A glutamate stood out from a helical face of VspR, a transcriptional regulator from Vibrio tapetis, and our starting antibody met it with both its heavy and light variable domains. Around that glutamate lay other charged residues and a patch of leucines. We followed a ranked series of antibody variants against this surface. Every structure and outcome here came from computation, and none was measured.

The target sequence, possibly one domain of the protein, was: MVCGRYMKPSKKISADMHKLLIEKRMDGFSIVEAREASLSGKAMPNELGKYHQRIYRQIWQLEKKNWLRSEGYGKSKRYFKTAVFESFQFHLKTNNKRSYAAENINSNYSVLVYERNEAQGELEVVLGEIEEYRSLKNRFPELESRLTPFQEDATERSARLLSRVNVLTKVLKTLTEGAKEC

The starting antibody was: VH: QVQLQESGPGLVKPSETLSLTCTVSGGSTGVLQISWIRQPPGKGLEWIGYIGQNGFARYNPSLKSRVTISVDTAKNQFSLNLNSVTAADTAVYYCARSNYGPSNGKVLLLGMDVWGQGTPVTVSS VL: DIVMTQSPLSLPVTPGEPASMSCRSSQSLLAYEGVYALDWYLQKPGQSPQLLIYLASNLASGVSDRFSGSGSGTNFTLKISRVEAEDVGVYYCMQKNLLPRTFGPGTKVDIK

Structure prediction before any mutation:
């Protein structure tokens, strides 16, 4: 109850932004983390691209108002609350006509989704390396003794990455299927 | 359970670009590889290439100069573009998915266990 | 490229009897110790191919246990213990040990 000493000016924000910034208290987040946190339940939107664009546009509007600021660029870009943001007391706009699900389980574990996606990307690269080592050994049989240790190392790395992907996938599935609040 | 569906124009003129889309439904979150395969009328199957969800793609060398496979993760769509087509490119085009699975601490590419229904493409003036 | 051959190219069968077909590769399909990168597909008339056997001997999910795969190195066999009328179609083997992945020419199975 930090604002009990004086009355802050009131501002209205969307239900999506209120969920992210006020209810979940997110700060220093990427656009991917914001999109993951704003999704609810197991129902994926039929037009996921339009949903992602809407979330991005809302964040861009807040940055334009200097309520958020960003650091970095591309995939490293992160958004932070500003002193201007902290100077206001926020209220929901009228109910969003899309109706939001009151699910917050996935938003609390967005880092796990990010880690799985990174591990999956790395795994796909390493599997491509293994294919290339196999191709080189076929084309240049004299290199077999030199390439086999490299291929074995890549094989071991792929197994660790697949294990990470599988564990994170199972955990995330359990969290979405077992989400019976109350 | 994953479902695949190919879509695109059924008729393409010679020298133009063939563009096809494979739409994946059923919410796959595992490690996923999409292959494109074609079958000329009355003939066997030819592997065109594959792509992973991170955009890493490999192609049949016989088509490598003309083919591009891409992914739009926002739409769960995988695209095939084949440039400078001729009558020899007339075929039914399929997309198919493979997963990777563990076996004794190793990662194995499993079979292509889900196929689209195929989309016929004719290259003709 | 690894060349795949299949024999016979045409296989007439009688329902209730066993059937067997072979697939041969121009190079070993050994991917790992004891693992061969060879899959079998069935394409029924007017349909997309469907997976029967992966990695030489593993039965795909939902596929009848009347089908079995075996082999090693460059020689592989698909067997049907009791042929049924719905087994009609073209059976393709495919290697995935080296790029490009290549299919055999197919064995066309027809009722006598």

Residues were numbered sequentially along each chain, without an antibody numbering scheme, which made our glutamate target E131. In the starting model, heavy Y50 hydrogen-bonded to it, while heavy R58 and light R101 formed salt bridges with it. Heavy Q53, N54 and F56, in CDR-H2, lay along the same target helix between Q120 and G128. Heavy V31, Y100 and V107 covered the target's hydrophobic patch around L123, L127 and L162, and light L98 rested against target R134 and N138. Each round made a mutation in the best design so far, which we called the template.

Round one was heavy L32→F, and its predicted affinity was a large improvement over the start. In CDR-H1, the leucine had only grazed target Q120 and E124, and the phenylalanine made no consistent contact with the target at all. So the contacts did not explain the gain. The ring may have helped support the neighbouring loops, but that was only an inference. This variant became the template.

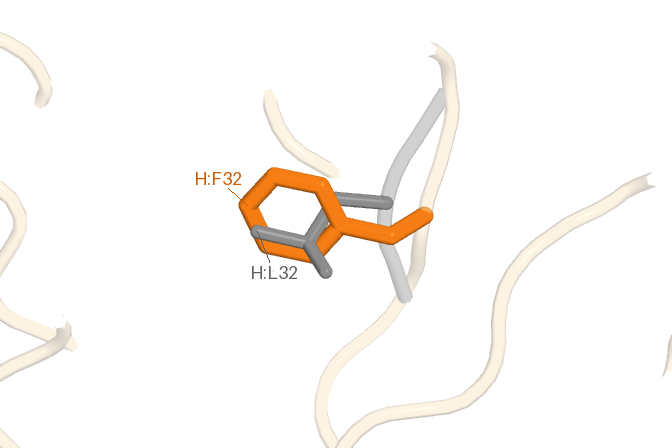
Heavy L32→F, with the old binder laid onto the new pose, the old side chain gray and the new one orange; target residues, blue in close-ups, were too distant to be drawn. These views use one predicted model apiece and draw its polar contacts as dashes; the description keeps to bonds found in a majority of the models.

In round two, modelling suggested that heavy R58→I cost the antibody much of its affinity. This CDR-H2 arginine had formed salt bridges with target E131 and E132 and a hydrogen bond to the backbone of target G128. With isoleucine, the antibody could not be placed reliably, so we had no new contacts to inspect. A short hydrocarbon side chain presumably could not stand in for a long, positive one beside those carboxylates. We kept the arginine.

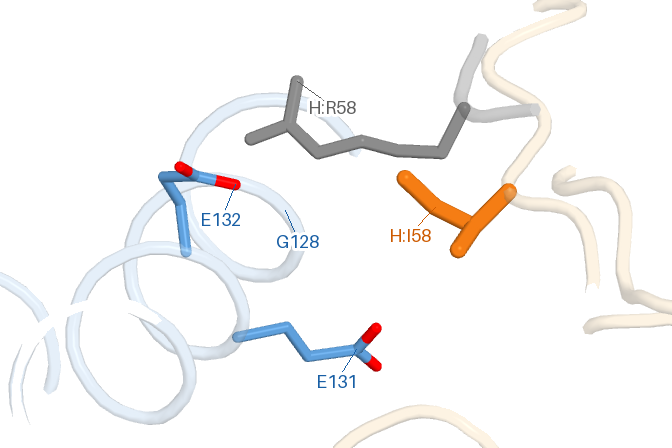
Heavy R58→I, shown with target G128, E131 and E132.

Our model suggested that light L98→E, in round three, severely hindered recognition of the target. The leucine, in CDR-L3, had leaned against target R134 and N138. You might have expected a glutamate to pair with that arginine, but the prediction gave no trustworthy arrangement of the complex. Perhaps the spot needed nonpolar packing, or another negative charge was unwelcome near an acidic helix. The template stayed as it was.

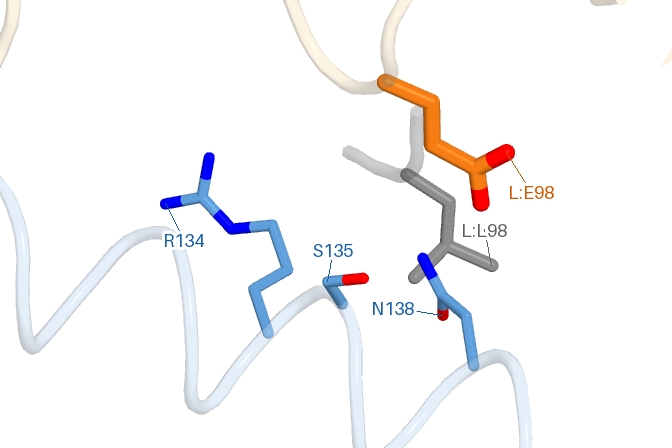
Light L98→E, shown with target R134, S135 and N138.

Round four brought heavy P102→L, and predicted affinity went sharply up. The proline, in CDR-H3, had just brushed target L162. The leucine settled against target A159, and elsewhere heavy F56 picked up contact with target V125. Alanine's small side chain plausibly left room on the helix for a larger hydrophobic partner, though removing proline's backbone constraint may also have helped. We carried the leucine forward alongside heavy F32.

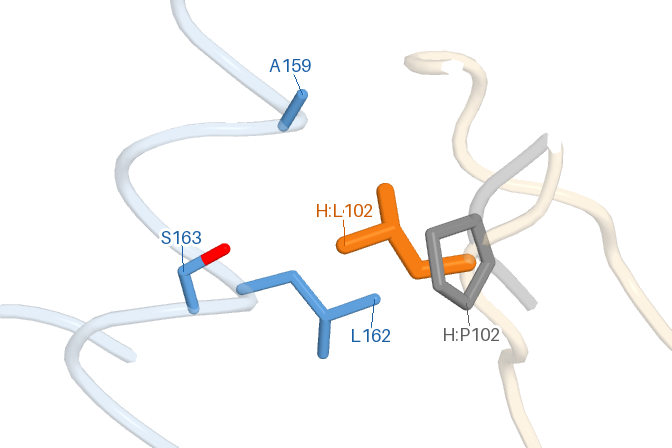
Heavy P102→L, shown with target A159, L162 and S163.

Following heavy T29→L in round five, predicted binding was essentially unaltered. This CDR-H1 threonine had sat at the fringe of target T169 and K173, and the longer leucine reached far enough to lie against that lysine. Contact with a flexible side chain at the rim was probably worth little, and the template kept its threonine.

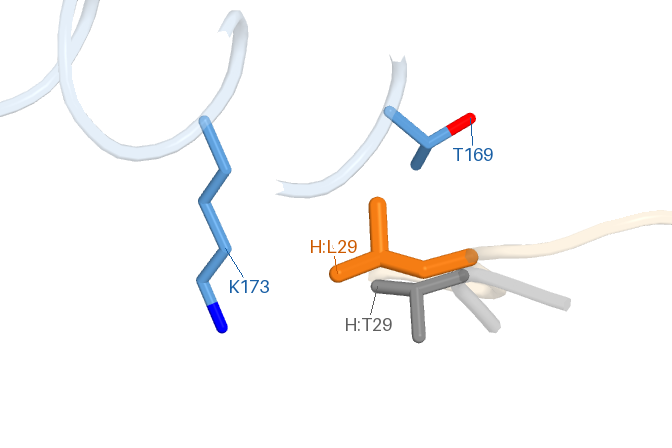
Heavy T29→L, shown with target T169 and K173.

For round six, light L99→F, the computed affinity showed a steep decline from the template. Both side chains at this CDR-L3 position made only glancing contact with target E131. The differences appeared over in CDR-H2, where hydrogen bonds vanished between heavy N54 and target Q120, the heavy F56 backbone and target E124, and heavy R58 and the target G128 backbone. The bulkier ring may have disturbed how the heavy chain sat on the helix. We stayed with leucine.

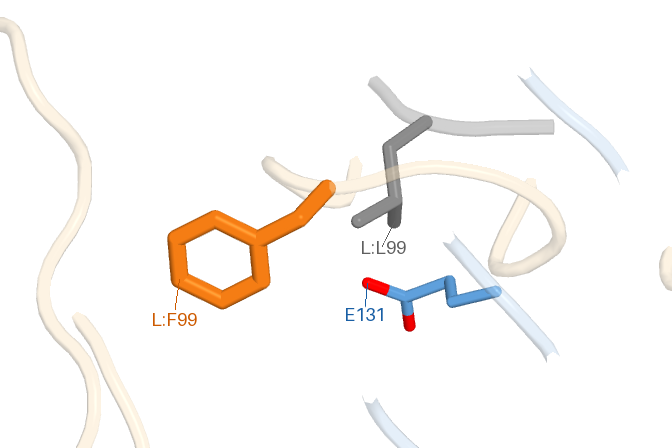
Light L99→F, shown with target E131.

In round seven, modelling suggested that, upon heavy N54→S, the antibody gained affinity. In the template, this CDR-H2 asparagine had hydrogen-bonded to target Q120 and pressed against target Q120, G121 and E124. Serine gave up those contacts, kept the backbone hydrogen bond with target E124, and bonded to the backbone of target G121. Light Y32 also came to rest on target R134. A short polar side chain probably suited a place where glycine left the helix backbone accessible. The serine joined the template.

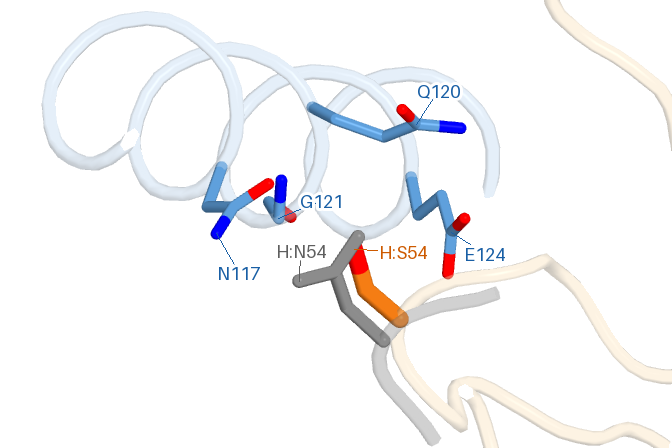
Heavy N54→S, shown with target N117, Q120, G121 and E124.

Our model suggested that heavy G105→N, in round eight, had little effect on recognition. The CDR-H3 glycine had skimmed target T155 and A159. Asparagine added only a faint touch on target E156, while light Y32 lost its packing against target R134. The new amide apparently found no firm partner, and the glycine remained.

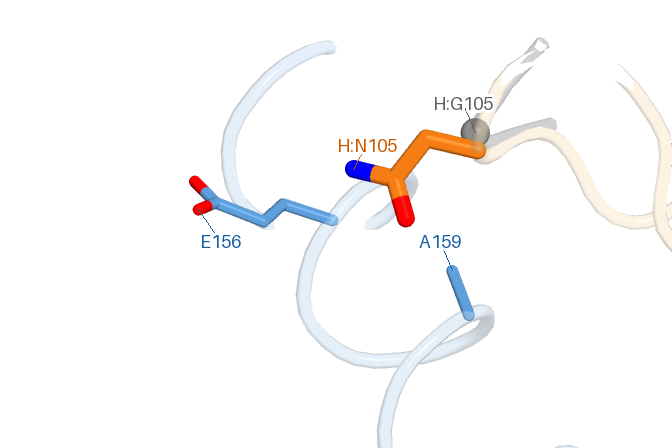
Heavy G105→N, shown with target E156 and A159.

Round nine tried light N97→Y, and predicted affinity was roughly flat. The CDR-L3 asparagine had scarcely reached target R134, whereas the tyrosine lay against it. However, the pose shifted and light Y32 no longer packed against that same arginine, so one tyrosine may simply have replaced another. We did not carry this mutation forward.

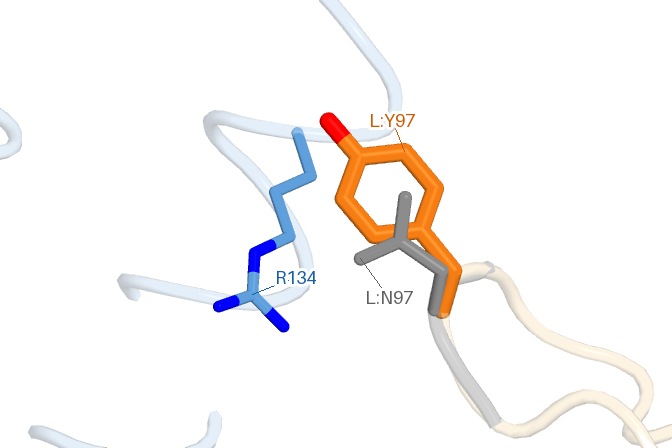
Light N97→Y, shown with target R134.

Following heavy Y50→I in round ten, predicted binding was greatly reduced. This CDR-H2 tyrosine had both hydrogen-bonded to target E131 and packed against it, and isoleucine held no lasting contact with the target. Nearby, heavy S54, F56 and R58 lost hydrogen bonds to target G121, E124 and G128, respectively. New links formed from heavy S54 to target E124, light N97 to target R134, and light R101 to target E131, but they evidently did not compensate. The position seemed to need tyrosine's reach, its hydroxyl, or both, and we kept it.

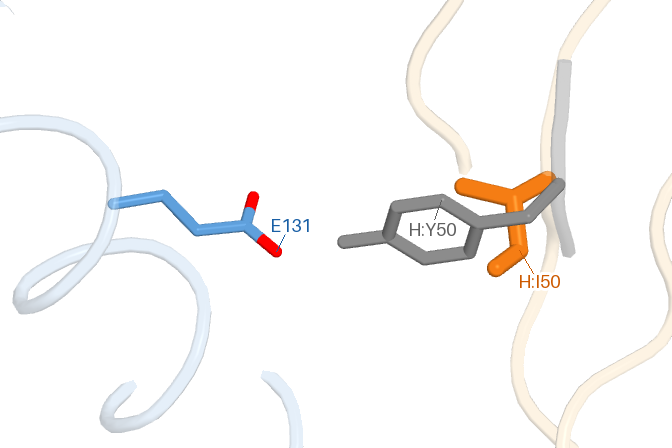
Heavy Y50→I, shown with target E131.

With light A31→E in round eleven, computed affinity showed no real departure from the template. The CDR-L1 alanine had hardly met target R134. Glutamate packed against it and formed a salt bridge, while light Y32 lost its own packing there. That loss, or the cost of stripping water from the charges, may have cancelled the benefit. The alanine stayed.

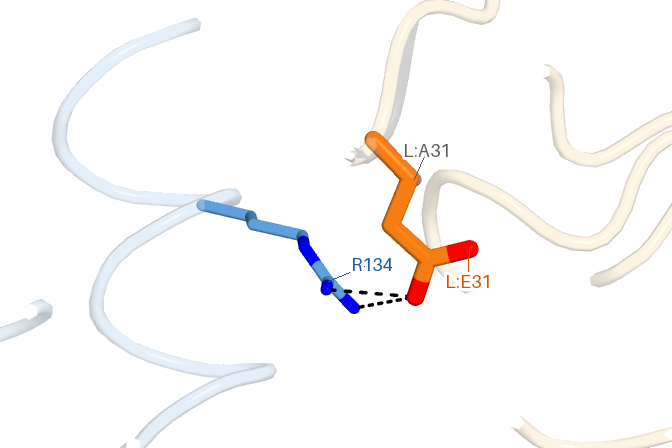
Light A31→E, shown with target R134, with the old binder laid onto the new pose.

In round twelve, modelling suggested that the antibody retained about the same affinity after heavy V107→A. The CDR-H3 valine had touched target L127, S158, A159 and L162, and alanine kept only S158 and L162. Meanwhile, heavy L102 reached target L162 and light R101 formed a salt bridge with target E131, although light Y32 slipped off target R134. Those gains may have made up for the smaller side chain. The template retained valine.

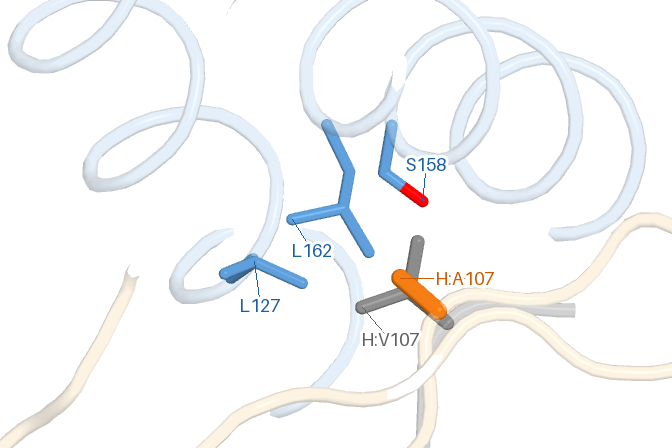
Heavy V107→A, shown with target L127, S158 and L162, with the old binder laid onto the new pose.

Our model suggested that heavy F56→Y, in round thirteen, left recognition much as it was. The new CDR-H2 ring still covered target E124, V125 and G128, the backbone hydrogen bond survived, and a contact with target Y73 appeared. Light R101 gained a salt bridge with target E131, while heavy R58 lost its bond to target G128 and light Y32 its packing on target R134. Either aromatic ring seemed to serve, and we kept phenylalanine.

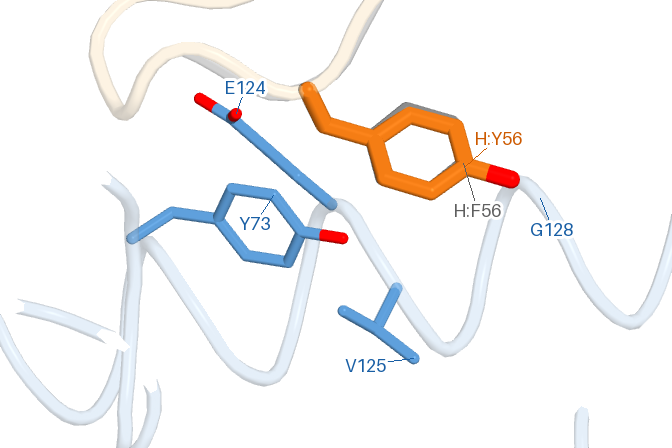
Heavy F56→Y, shown with target Y73, E124, V125 and G128, with the old binder laid onto the new pose.

Round fourteen was heavy G101→Q, and predicted affinity stayed about level. Glycine and glutamine alike made only marginal contact with target L162 from CDR-H3, and light Y32 again lost its packing against target R134. The added side chain apparently had little to engage, so the template was unchanged.

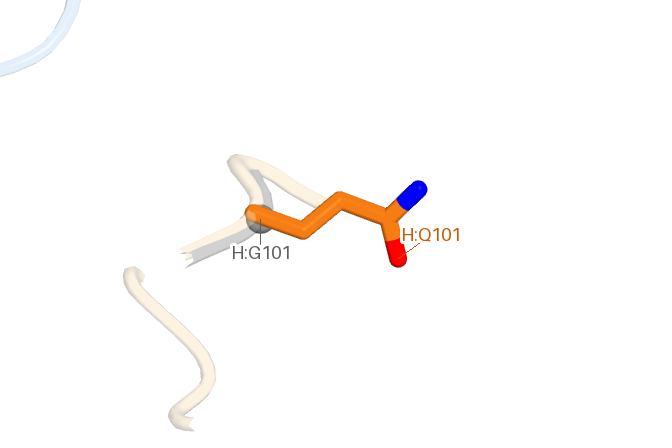
Heavy G101→Q, with no target residue near enough to be drawn.

The best design overall was therefore the template from round seven, heavy L32→F + P102→L + N54→S. It ranked far above the start in predicted binding, and its interface was modelled with confidence.

Its sequence was: VH: QVQLQESGPGLVKPSETLSLTCTVSGGSTGVFQISWIRQPPGKGLEWIGYIGQSGFARYNPSLKSRVTISVDTAKNQFSLNLNSVTAADTAVYYCARSNYGLSNGKVLLLGMDVWGQGTPVTVSS VL: DIVMTQSPLSLPVTPGEPASMSCRSSQSLLAYEGVYALDWYLQKPGQSPQLLIYLASNLASGVSDRFSGSGSGTNFTLKISRVEAEDVGVYYCMQKNLLPRTFGPGTKVDIK

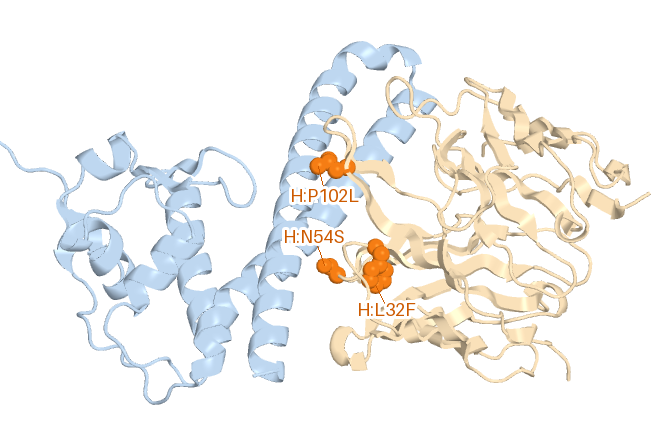
The whole final complex, with the target pale blue, the antibody pale orange and the side chains that differed from the start as orange spheres.

So what did this target want from a binder? Around target E131 and E132, the predictions favored a hydrogen-bonding tyrosine at heavy 50 and a positive arginine at heavy 58. Along the same helix, they favored a small, polar serine at heavy 54 beside target G121, and accepted either phenylalanine or tyrosine at heavy 56. They preferred a hydrophobic leucine at heavy 102 against target A159, and phenylalanine at heavy 32 for reasons the contacts did not reveal. Heavy 107 tolerated shrinking to alanine.

The changes to avoid, by these predictions, were isoleucine in place of the polar partners at heavy 50 and 58, and glutamate at light 98 or phenylalanine at light 99, where leucine did far better in each case. Extra contacts with target K173 or R134 brought no clear gain. The predictions favored a binder that preserved its polar network on the acidic helix and fitted closely against the target's small residues, G121 and A159.